Antibody variants against the tetracenomycin acyl carrier protein

The target is the tetracenomycin polyketide synthase acyl carrier protein from Streptomyces.

Target sequence, whose residues carry no prefix: MPQIGLPRLVEIIRECAGDPDERDLDGDILDVTYQDLGYDSIALLEISAKLEQDLGVSIPGEELKTPRHTLHLVNTETAGEVA

Starting antibody Fv, with heavy (H:) and light (L:) chains each numbered sequentially: VH: EVQLVQSGAEVKKPGSSVKVSCKASGGSISNSVISWVRQAPGQGLEWMGAIFPINGNTNYAQKFQGRVTITADESTSTAYMELSSLRSEDTAVYYCARDPNYVFSLDYWGQGTLVTVSS VL: NFMLTQPHSVSESPGKTVTISCTRSSGSGRLFLVQWYQQRPGSAPTTVIYENSKRFSGVPDRFSGSIDSSSNSASLTISGLKTEDEADYYCQSEDSISSAVVFGGGTKLTVL

The predicted pose of the binder on its target:
């Protein structure tokens, strides 16, 4: 899977978990935790599932910390093994 | 401070290939995306593609798909860009640049490599 | 997929303020993350602004960046213009559909 940037990641988040109530995803979010953005554990599971569906990467929801960290994980993984 | 040092200028004939190197000093390229950007004389910047050296994943601009190959050697902290089937319009300065933040934000640029394609 | 449009040139006197615009042709509603690069004649580009408004190390605070998502635009503002600011300036963003880097056409700044 080719690398992705923040705009693509924000698209994925919005598609499955929507915008958070407390923060604007258009702001300076790269180093803000998903919890501080307003996402709960259910939202993180949805984001994790969407990442696997769209990009073929397997990242457990509990390992999602910040958007910058997610981009690192996604971009360092070899494209997932799809059956 | 990271410094990107590129290989020297080249003169090439139409139909041939060129391979430009980009070596990082003062740091590693393994945790950074390396982009290649070219600039024809008197023209603007044109992105060609990028590599993430730790896993070898590449992304190429549609215009160059099929003619460009970007590779990396982590052990020497060096990235390479090879452009094949050269034409006169490929005459340009070729730059490498580093994206350490995974957001397509280039922080340090190489000095550039002039490639001249003439008969 | 989209283009970034900049004015071809701008000029202003030393000590004044200039704003260079960067307009995205499409992508309304998508995140607009913009970088700005300076290129002096005969030199490689150098980074001025990253992540919309953050100044790169060593860049004076008279350089600032902003975005207006409602108009699909970004701006580089240079106050207190100095003759050393004379350069070409490029905006740059990502096309999230193609995962490609897009540069604006560049703006030549002349300081008279």
């Amino acid at each position: 899977m080719p690398q992705i940037g923040l705009p693509r990641l924000v698209e994925i988040i919005r598609e499955c978990a929507g915008d958070p109530d407390e923060r604007d995803l258009d702001g300076d979010i790269l180093d803000v935790t998903y919890q501080d953005l307003g996402y709960d554990s259910i939202a993180l599971l949805e984001i994790s599932a969407k990442l696997e569906q769209d990009l073929g990467v397997s990242i457990p929801g509990e390992e999602l910390k910040t958007p910058r960290h997610t981009l690192h994980l996604v971009n360092t993984e070899t494209a997932g093994e799809v059956a | 401070e990271v410094q990107l040092v590129q290989s020297g200028a080249e003169v090439k004939k139409p139909g041939s290939s060129v391979k430009v190197s980009c070596k990082a000093s003062g740091g590693s390229i393994s945790n950074s995306v390396i982009s290649w950007v070219r600039q024809a004389p008197g023209q603007g910047l044109e992105w060609m593609g990028a590599i993430f050296p730790i896993n070898g994943n590449t992304n190429y601009a549609q215009k160059f798909q099929g003619r460009v190959t970007i590779t990396a050697d982590e052990s020497t902290s060096t990235a390479y860009m090879e452009l094949s089937s050269l034409r006169s319009e490929d005459t340009a300065v070729y730059y490498c640049a580093r994206d350490p933040n995974y957001v397509f934000s280039l922080d340090y640029w190489g000095q550039g490599t002039l490639v001249t394609v003439s008969s | 997929n989209f283009m970034l449009t900049q004015p071809h040139s701008v000029s202003e006197s030393p000590g004044k303020t200039v704003t260079i615009s960067c307009t995205r042709s499409s992508g309304s509603g998508r995140l607009f993350l913009v970088q700005w690069y300076q290129q002096r004649p005969g030199s490689a580009p150098t980074t001025v602004i990253y992540e919309n408004s953050k100044r790169f190390s060593g860049v004076p605070d008279r350089f600032s960046g902003s975005i207006d998502s409602s108009s699909n635009s970004a701006s580089l503002t240079i106050s207190g213009l100095k003759t050393e600011d004379e350069a070409d300036y490029y905006c740059q963003s990502e096309d999230s559909i193609s995962s490609a880097v897009v540069f604006g056409g560049g703006t030549k700044l002349t300081v008279l």

All structures and binding outcomes here are computed predictions, and none has been measured at the bench.

1. H:N57 only grazes the target's M1 and E77. Does mutating N to L at position H:57 help or harm predicted binding? Neither, really, so the starting sequence remains the working design. Leucine settles against M1, but contacts elsewhere disappear, including the L:R30 salt bridge to E11, and the changes may cancel.

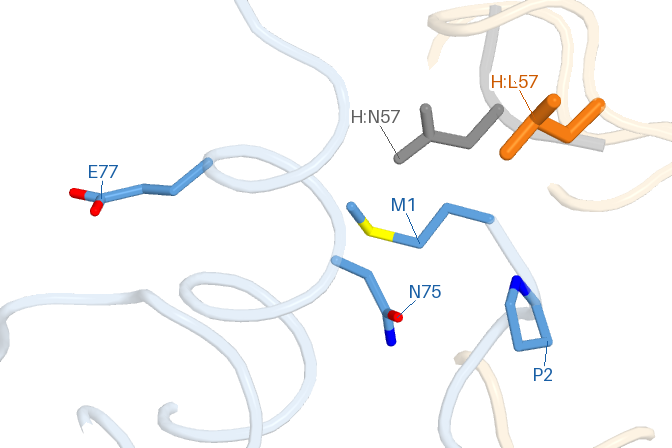
N to L at position H:57, with the old side chain gray, the new one orange, and target residues M1, P2, N75 and E77 blue. In every panel, a dashed line is a polar contact in that particular model; the description keeps to bonds found in a majority of the models.

2. H:V33 rests against Q3. If we change V to A at position H:33, does binding suffer? No, it is predicted to improve, and the mutation enters the working design. Alanine has no lasting contact of its own, but H:F52 and H:N59 now reach Q3, and H:Y102 trades its hydrogen bond to H72 for a backbone bond to N75. The smaller side chain probably lets its neighbours fit the target better.

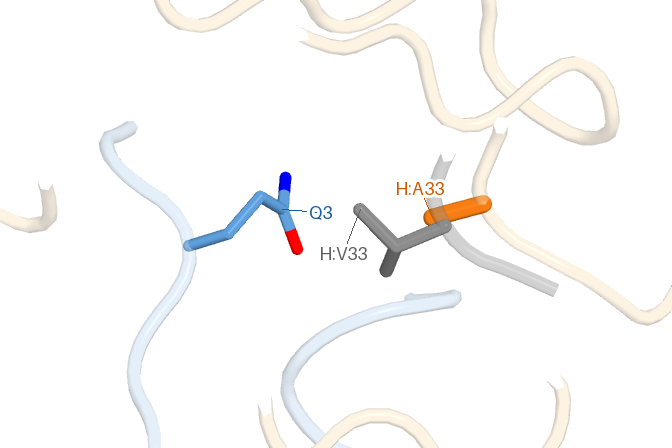
V to A at position H:33, beside target Q3.

3. L:L33 lies against L6. What does L to Y at position L:33 do to predicted affinity? It reduces it, and leucine stays. Tyrosine meets P7 and L30 instead, while L:R30 comes near the similarly charged R14 and H:N59 leaves Q3. The larger ring may push the interface into a less comfortable arrangement.

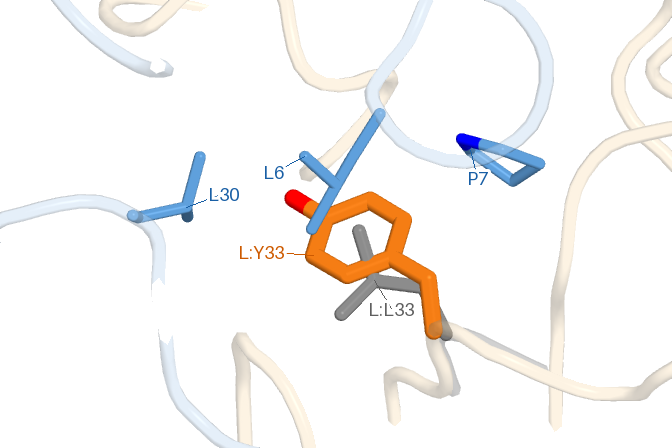
L to Y at position L:33, with target L6, P7 and L30.

4. In the working design, H:N57 touches Q3. Should we expect N to T at position H:57 to leave binding intact, or change it? The prediction is a change for the worse, so we keep asparagine. Threonine still touches Q3, but H:N59 no longer does. Branching close to the backbone may suit this loop poorly, though the contacts do not settle the matter.

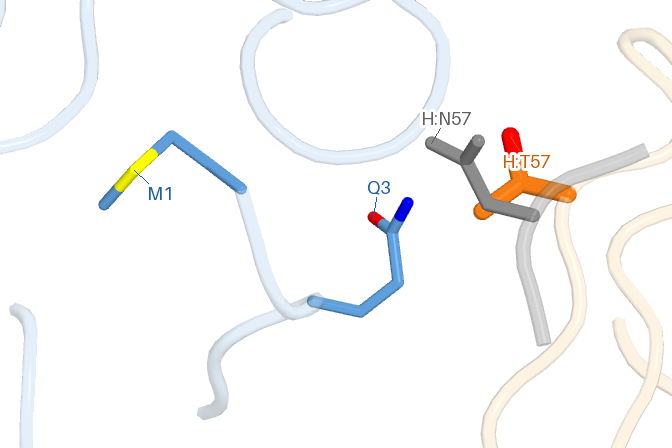
N to T at position H:57, near target M1 and Q3.

5. H:I54 leans on T76. Is I to S at position H:54 a help or a harm? Neither, by the computation, and the working design stands. Serine merely brushes T76 and T78, while H:N59 gains a hydrogen bond to the Q3 backbone. Either the isoleucine contact is worth little or the new bond offsets its loss.

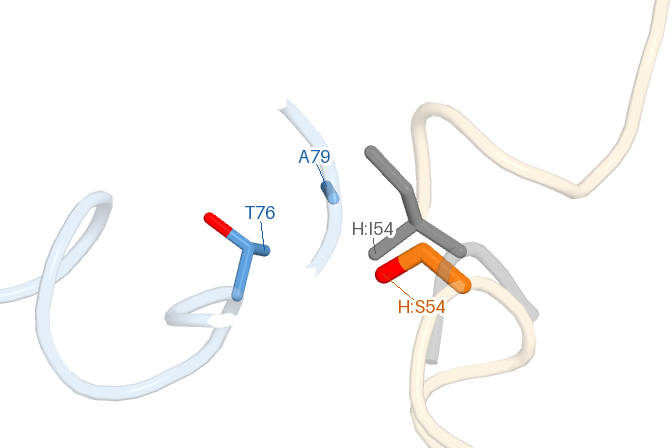
I to S at position H:54, with target T76 and A79.

6. L:E94 sits against G5 and P7 and hydrogen-bonds to the G5 backbone. Would binding suffer with E to D at position L:94? No, it is expected to hold steady, and glutamate is retained. The shorter aspartate keeps only P7, while the L:G29 backbone finds a hydrogen bond to R14, which perhaps compensates.

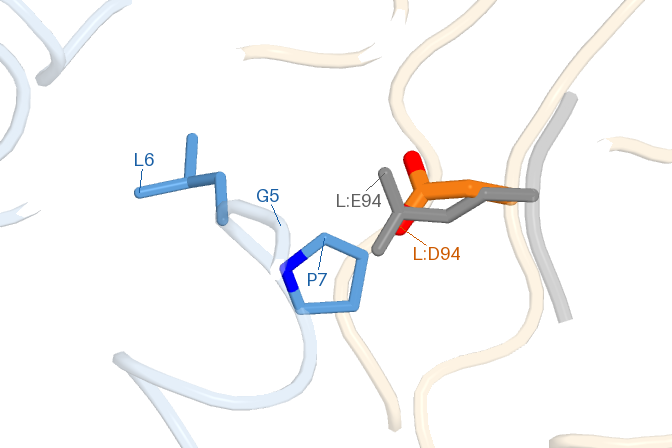
E to D at position L:94, alongside target G5, L6 and P7.

7. H:N55 hydrogen-bonds to the backbone of N75 and E77. What happens to affinity with N to L at position H:55? Modelled affinity falls, and the mutation is dropped. Leucine lies against T76 and E77, but its side chain cannot hydrogen-bond, and the H:Y102 backbone bond to N75 also goes. This stretch of target backbone seems to prefer a polar partner.

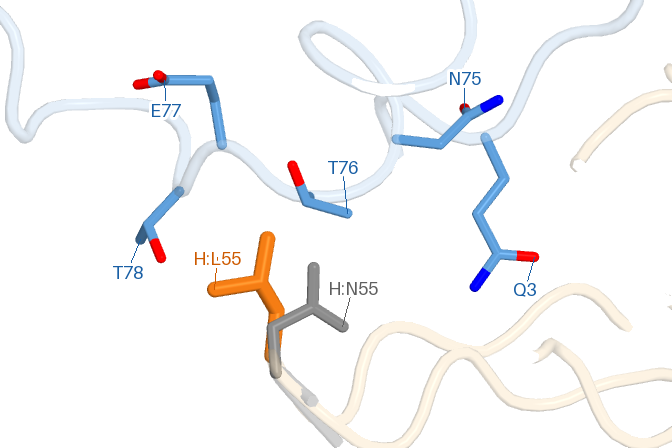
N to L at position H:55, with target N75, T76 and E77.

8. L:E51 forms a salt bridge with R68 and touches L30, though it sits near the negative D28. Should E to W at position L:51 leave binding intact? It changes predicted binding greatly for the worse, so glutamate stays. No reliable bound structure emerges from this step. Losing the salt bridge while adding a bulky ring is a plausible cause, but there are no new contacts to confirm it.

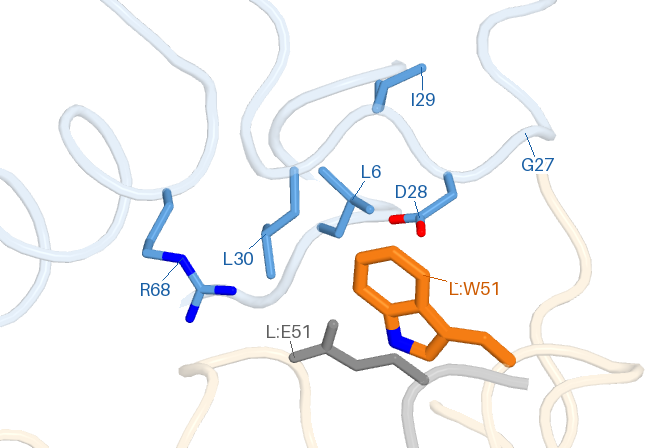
E to W at position L:51, among target L6, D28, L30 and R68.

9. Return to H:N55 and its bonds to the N75 and E77 backbone. Does N to D at position H:55 help or harm? It harms predicted binding severely and is set aside. The complex cannot be placed with confidence, so we can only reason from chemistry. Aspartate has nearly the shape of asparagine but lacks its hydrogen-bond donor, and its charge may be unwelcome near backbone carbonyls and E77.

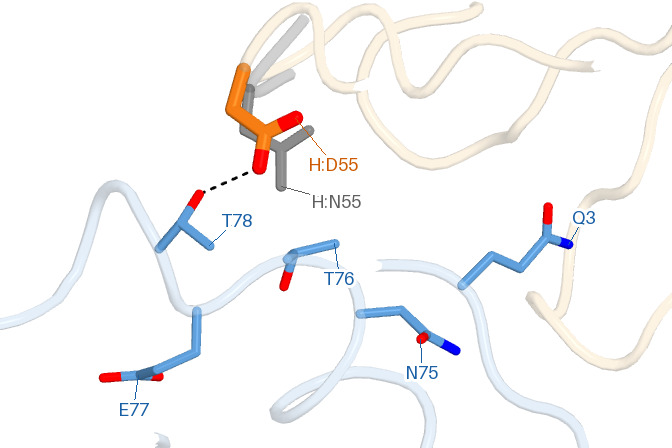
N to D at position H:55, near target N75, T76 and E77.

10. H:F104 rests on G5. If we make F to T at position H:104, does binding weaken? No, computed binding stays about level, and the working design is unchanged. Threonine makes no persistent contact, and other contacts shuffle: H:Y102, for instance, gains L71 but loses its backbone bond to N75. In this setting the ring appears dispensable.

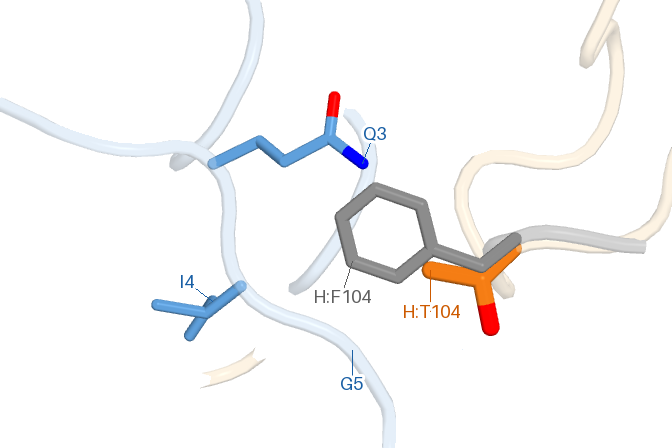
F to T at position H:104, with target Q3, I4 and G5.

11. Consider again L:E51, which pairs with R68 and touches L30. What does E to T at position L:51 do to affinity? It lowers it in the prediction, and we keep glutamate. The bound arrangement is too uncertain to read. Since a small replacement and a large one both do worse, the lost charge is the likely common cause, with bulk perhaps adding to the cost of tryptophan.

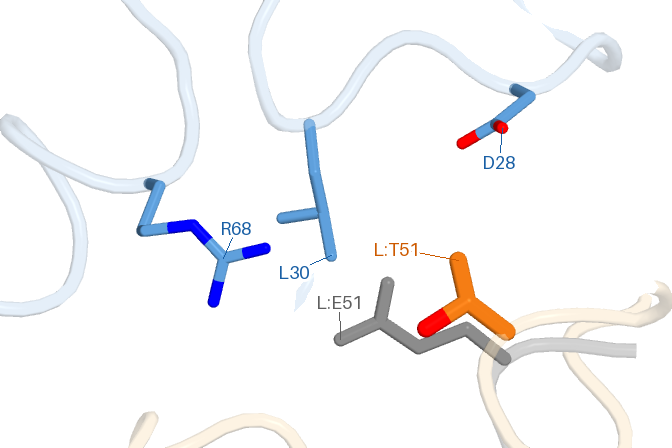
E to T at position L:51, beside target D28, L30 and R68.

12. H:V103 contacts L30. Should we expect V to F at position H:103 to alter binding? Predicted binding is left much as it was, so valine remains. Phenylalanine spans G5, L30 and L71, but neighbouring H:F104 loses G5. The new ring may partly be taking over surface that was already covered.

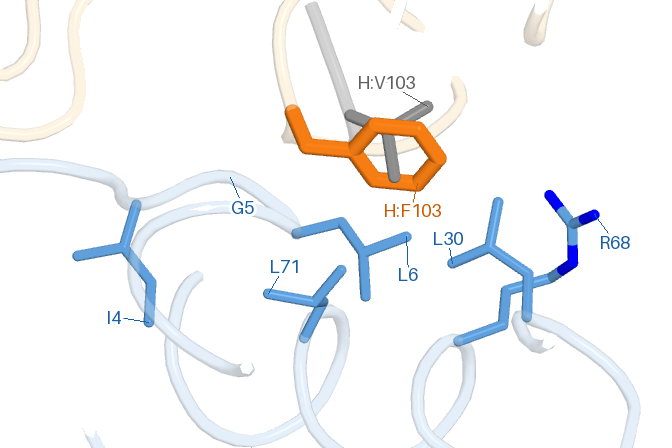
V to F at position H:103, with target G5, L30 and L71.

13. H:N55 still holds the backbone of N75 and E77. Does N to F at position H:55 help binding or harm it? The predicted harm is large, and asparagine stays. There is no trustworthy structure to inspect. With leucine, aspartate and phenylalanine all faring worse, the site probably needs a compact, neutral hydrogen-bond donor.

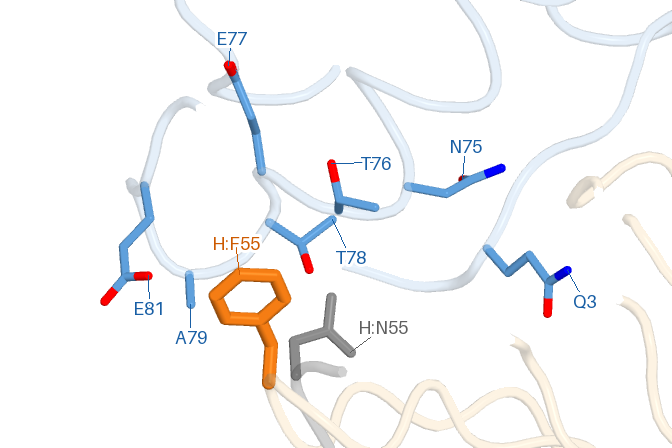
N to F at position H:55, near target N75, T76, E77 and T78.

14. H:N57 lies against Q3. Would N to F at position H:57 cost us binding? No, modelled binding holds steady, and the mutation is not carried forward. The ring touches Q3 and E77, while H:N55 loses its bond to E77, possibly an even trade. Leucine and phenylalanine are both tolerated here, which suggests that threonine's difficulty is one of shape.

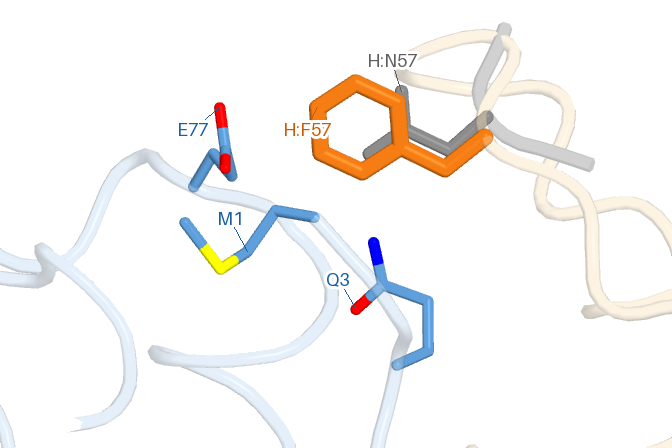
N to F at position H:57, with target M1, Q3 and E77.

15. L:F32 has no stable contact with the target. What does F to L at position L:32 do to affinity? It raises predicted affinity, and the mutation joins the working design. Leucine nestles among L6, P7, V10 and D26, while H:N57 gains M1 and H:N59 bonds to the Q3 backbone. The smaller aliphatic side chain seems to fit a largely hydrophobic patch that the flat ring does not settle into.

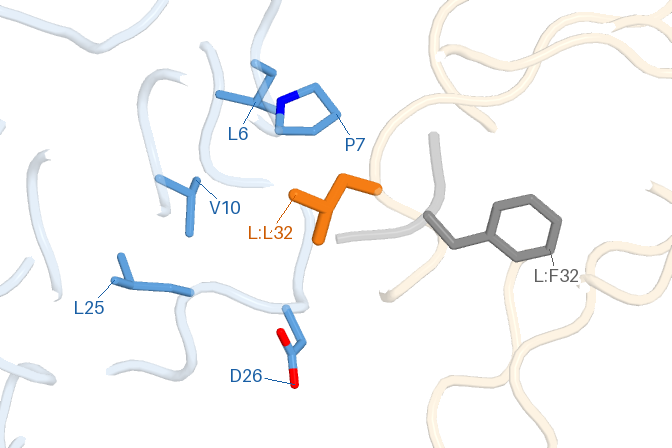
F to L at position L:32, among target L6, P7, V10, L25 and D26.

16. H:F52 presses against Q3 and N75. Should F to V at position H:52 leave binding intact, or change it? Predicted binding changes greatly for the better, and the working design takes this mutation too. Valine keeps only Q3, but H:D99 and the H:Y102 backbone now hydrogen-bond to that glutamine, and H:Y102 rests against N75. Removing the ring probably gives Q3 access to these polar partners, outweighing a lost bond between L:S99 and the Q3 backbone.

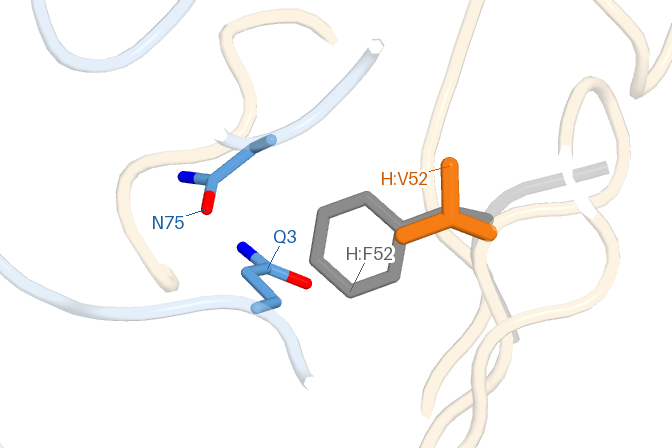
F to V at position H:52, beside target Q3 and N75.

17. H:F104 now stretches along Q3, I4 and G5. If we make F to E at position H:104, does binding suffer? Yes, it is predicted to, and phenylalanine stays. Glutamate scarcely reaches Q3, and H:N59 and H:Y102 lose their hydrogen bonds to it, although L:S99 gains contact with I4 and G5. Since threonine is tolerated in step 10, the cost may come from the added charge, or from the ring's broader role in the present design.

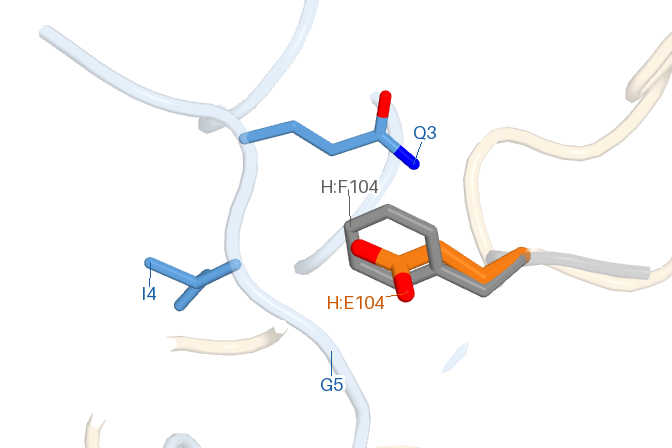
F to E at position H:104, with target Q3, I4 and G5.

The best design of the series combines V to A at position H:33, F to L at position L:32 and F to V at position H:52. It is predicted to bind far better than the start, and its interface is modelled with confidence.

Final sequence: VH: EVQLVQSGAEVKKPGSSVKVSCKASGGSISNSAISWVRQAPGQGLEWMGAIVPINGNTNYAQKFQGRVTITADESTSTAYMELSSLRSEDTAVYYCARDPNYVFSLDYWGQGTLVTVSS VL: NFMLTQPHSVSESPGKTVTISCTRSSGSGRLLLVQWYQQRPGSAPTTVIYENSKRFSGVPDRFSGSIDSSSNSASLTISGLKTEDEADYYCQSEDSISSAVVFGGGTKLTVL

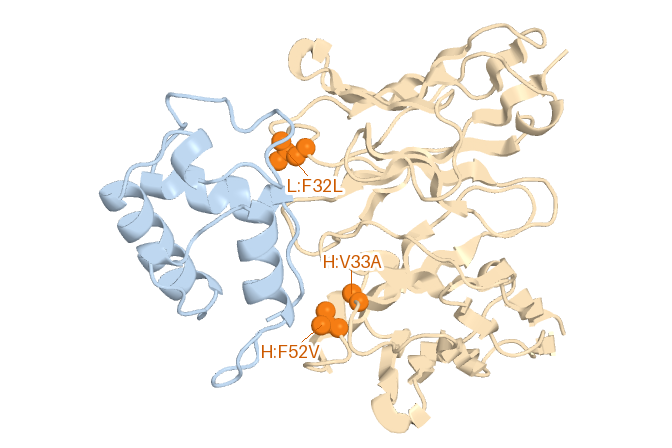
The whole final complex, with the target pale blue, the binder pale orange, and the side chains that differ from the start as orange spheres.

So what does this target want from a binder? The predictions favor room and polar partners for Q3. Small side chains at H:33 and H:52 appear to supply the room, while H:N59, H:D99 and the H:Y102 backbone supply hydrogen bonds and H:F104 lies alongside. They also favor leucine at L:32 against L6, P7 and V10, asparagine at H:55 facing the N75 backbone, and glutamate at L:51 paired with R68.

The computed results are more forgiving at H:54, H:103 and L:94, at least for the mutations tried, and at H:57 apart from threonine. They argue against aromatic rings at H:52, L:32 and L:33, hydrophobic or acidic replacements at H:55, removing the charge at L:51, and placing a negative charge at H:104.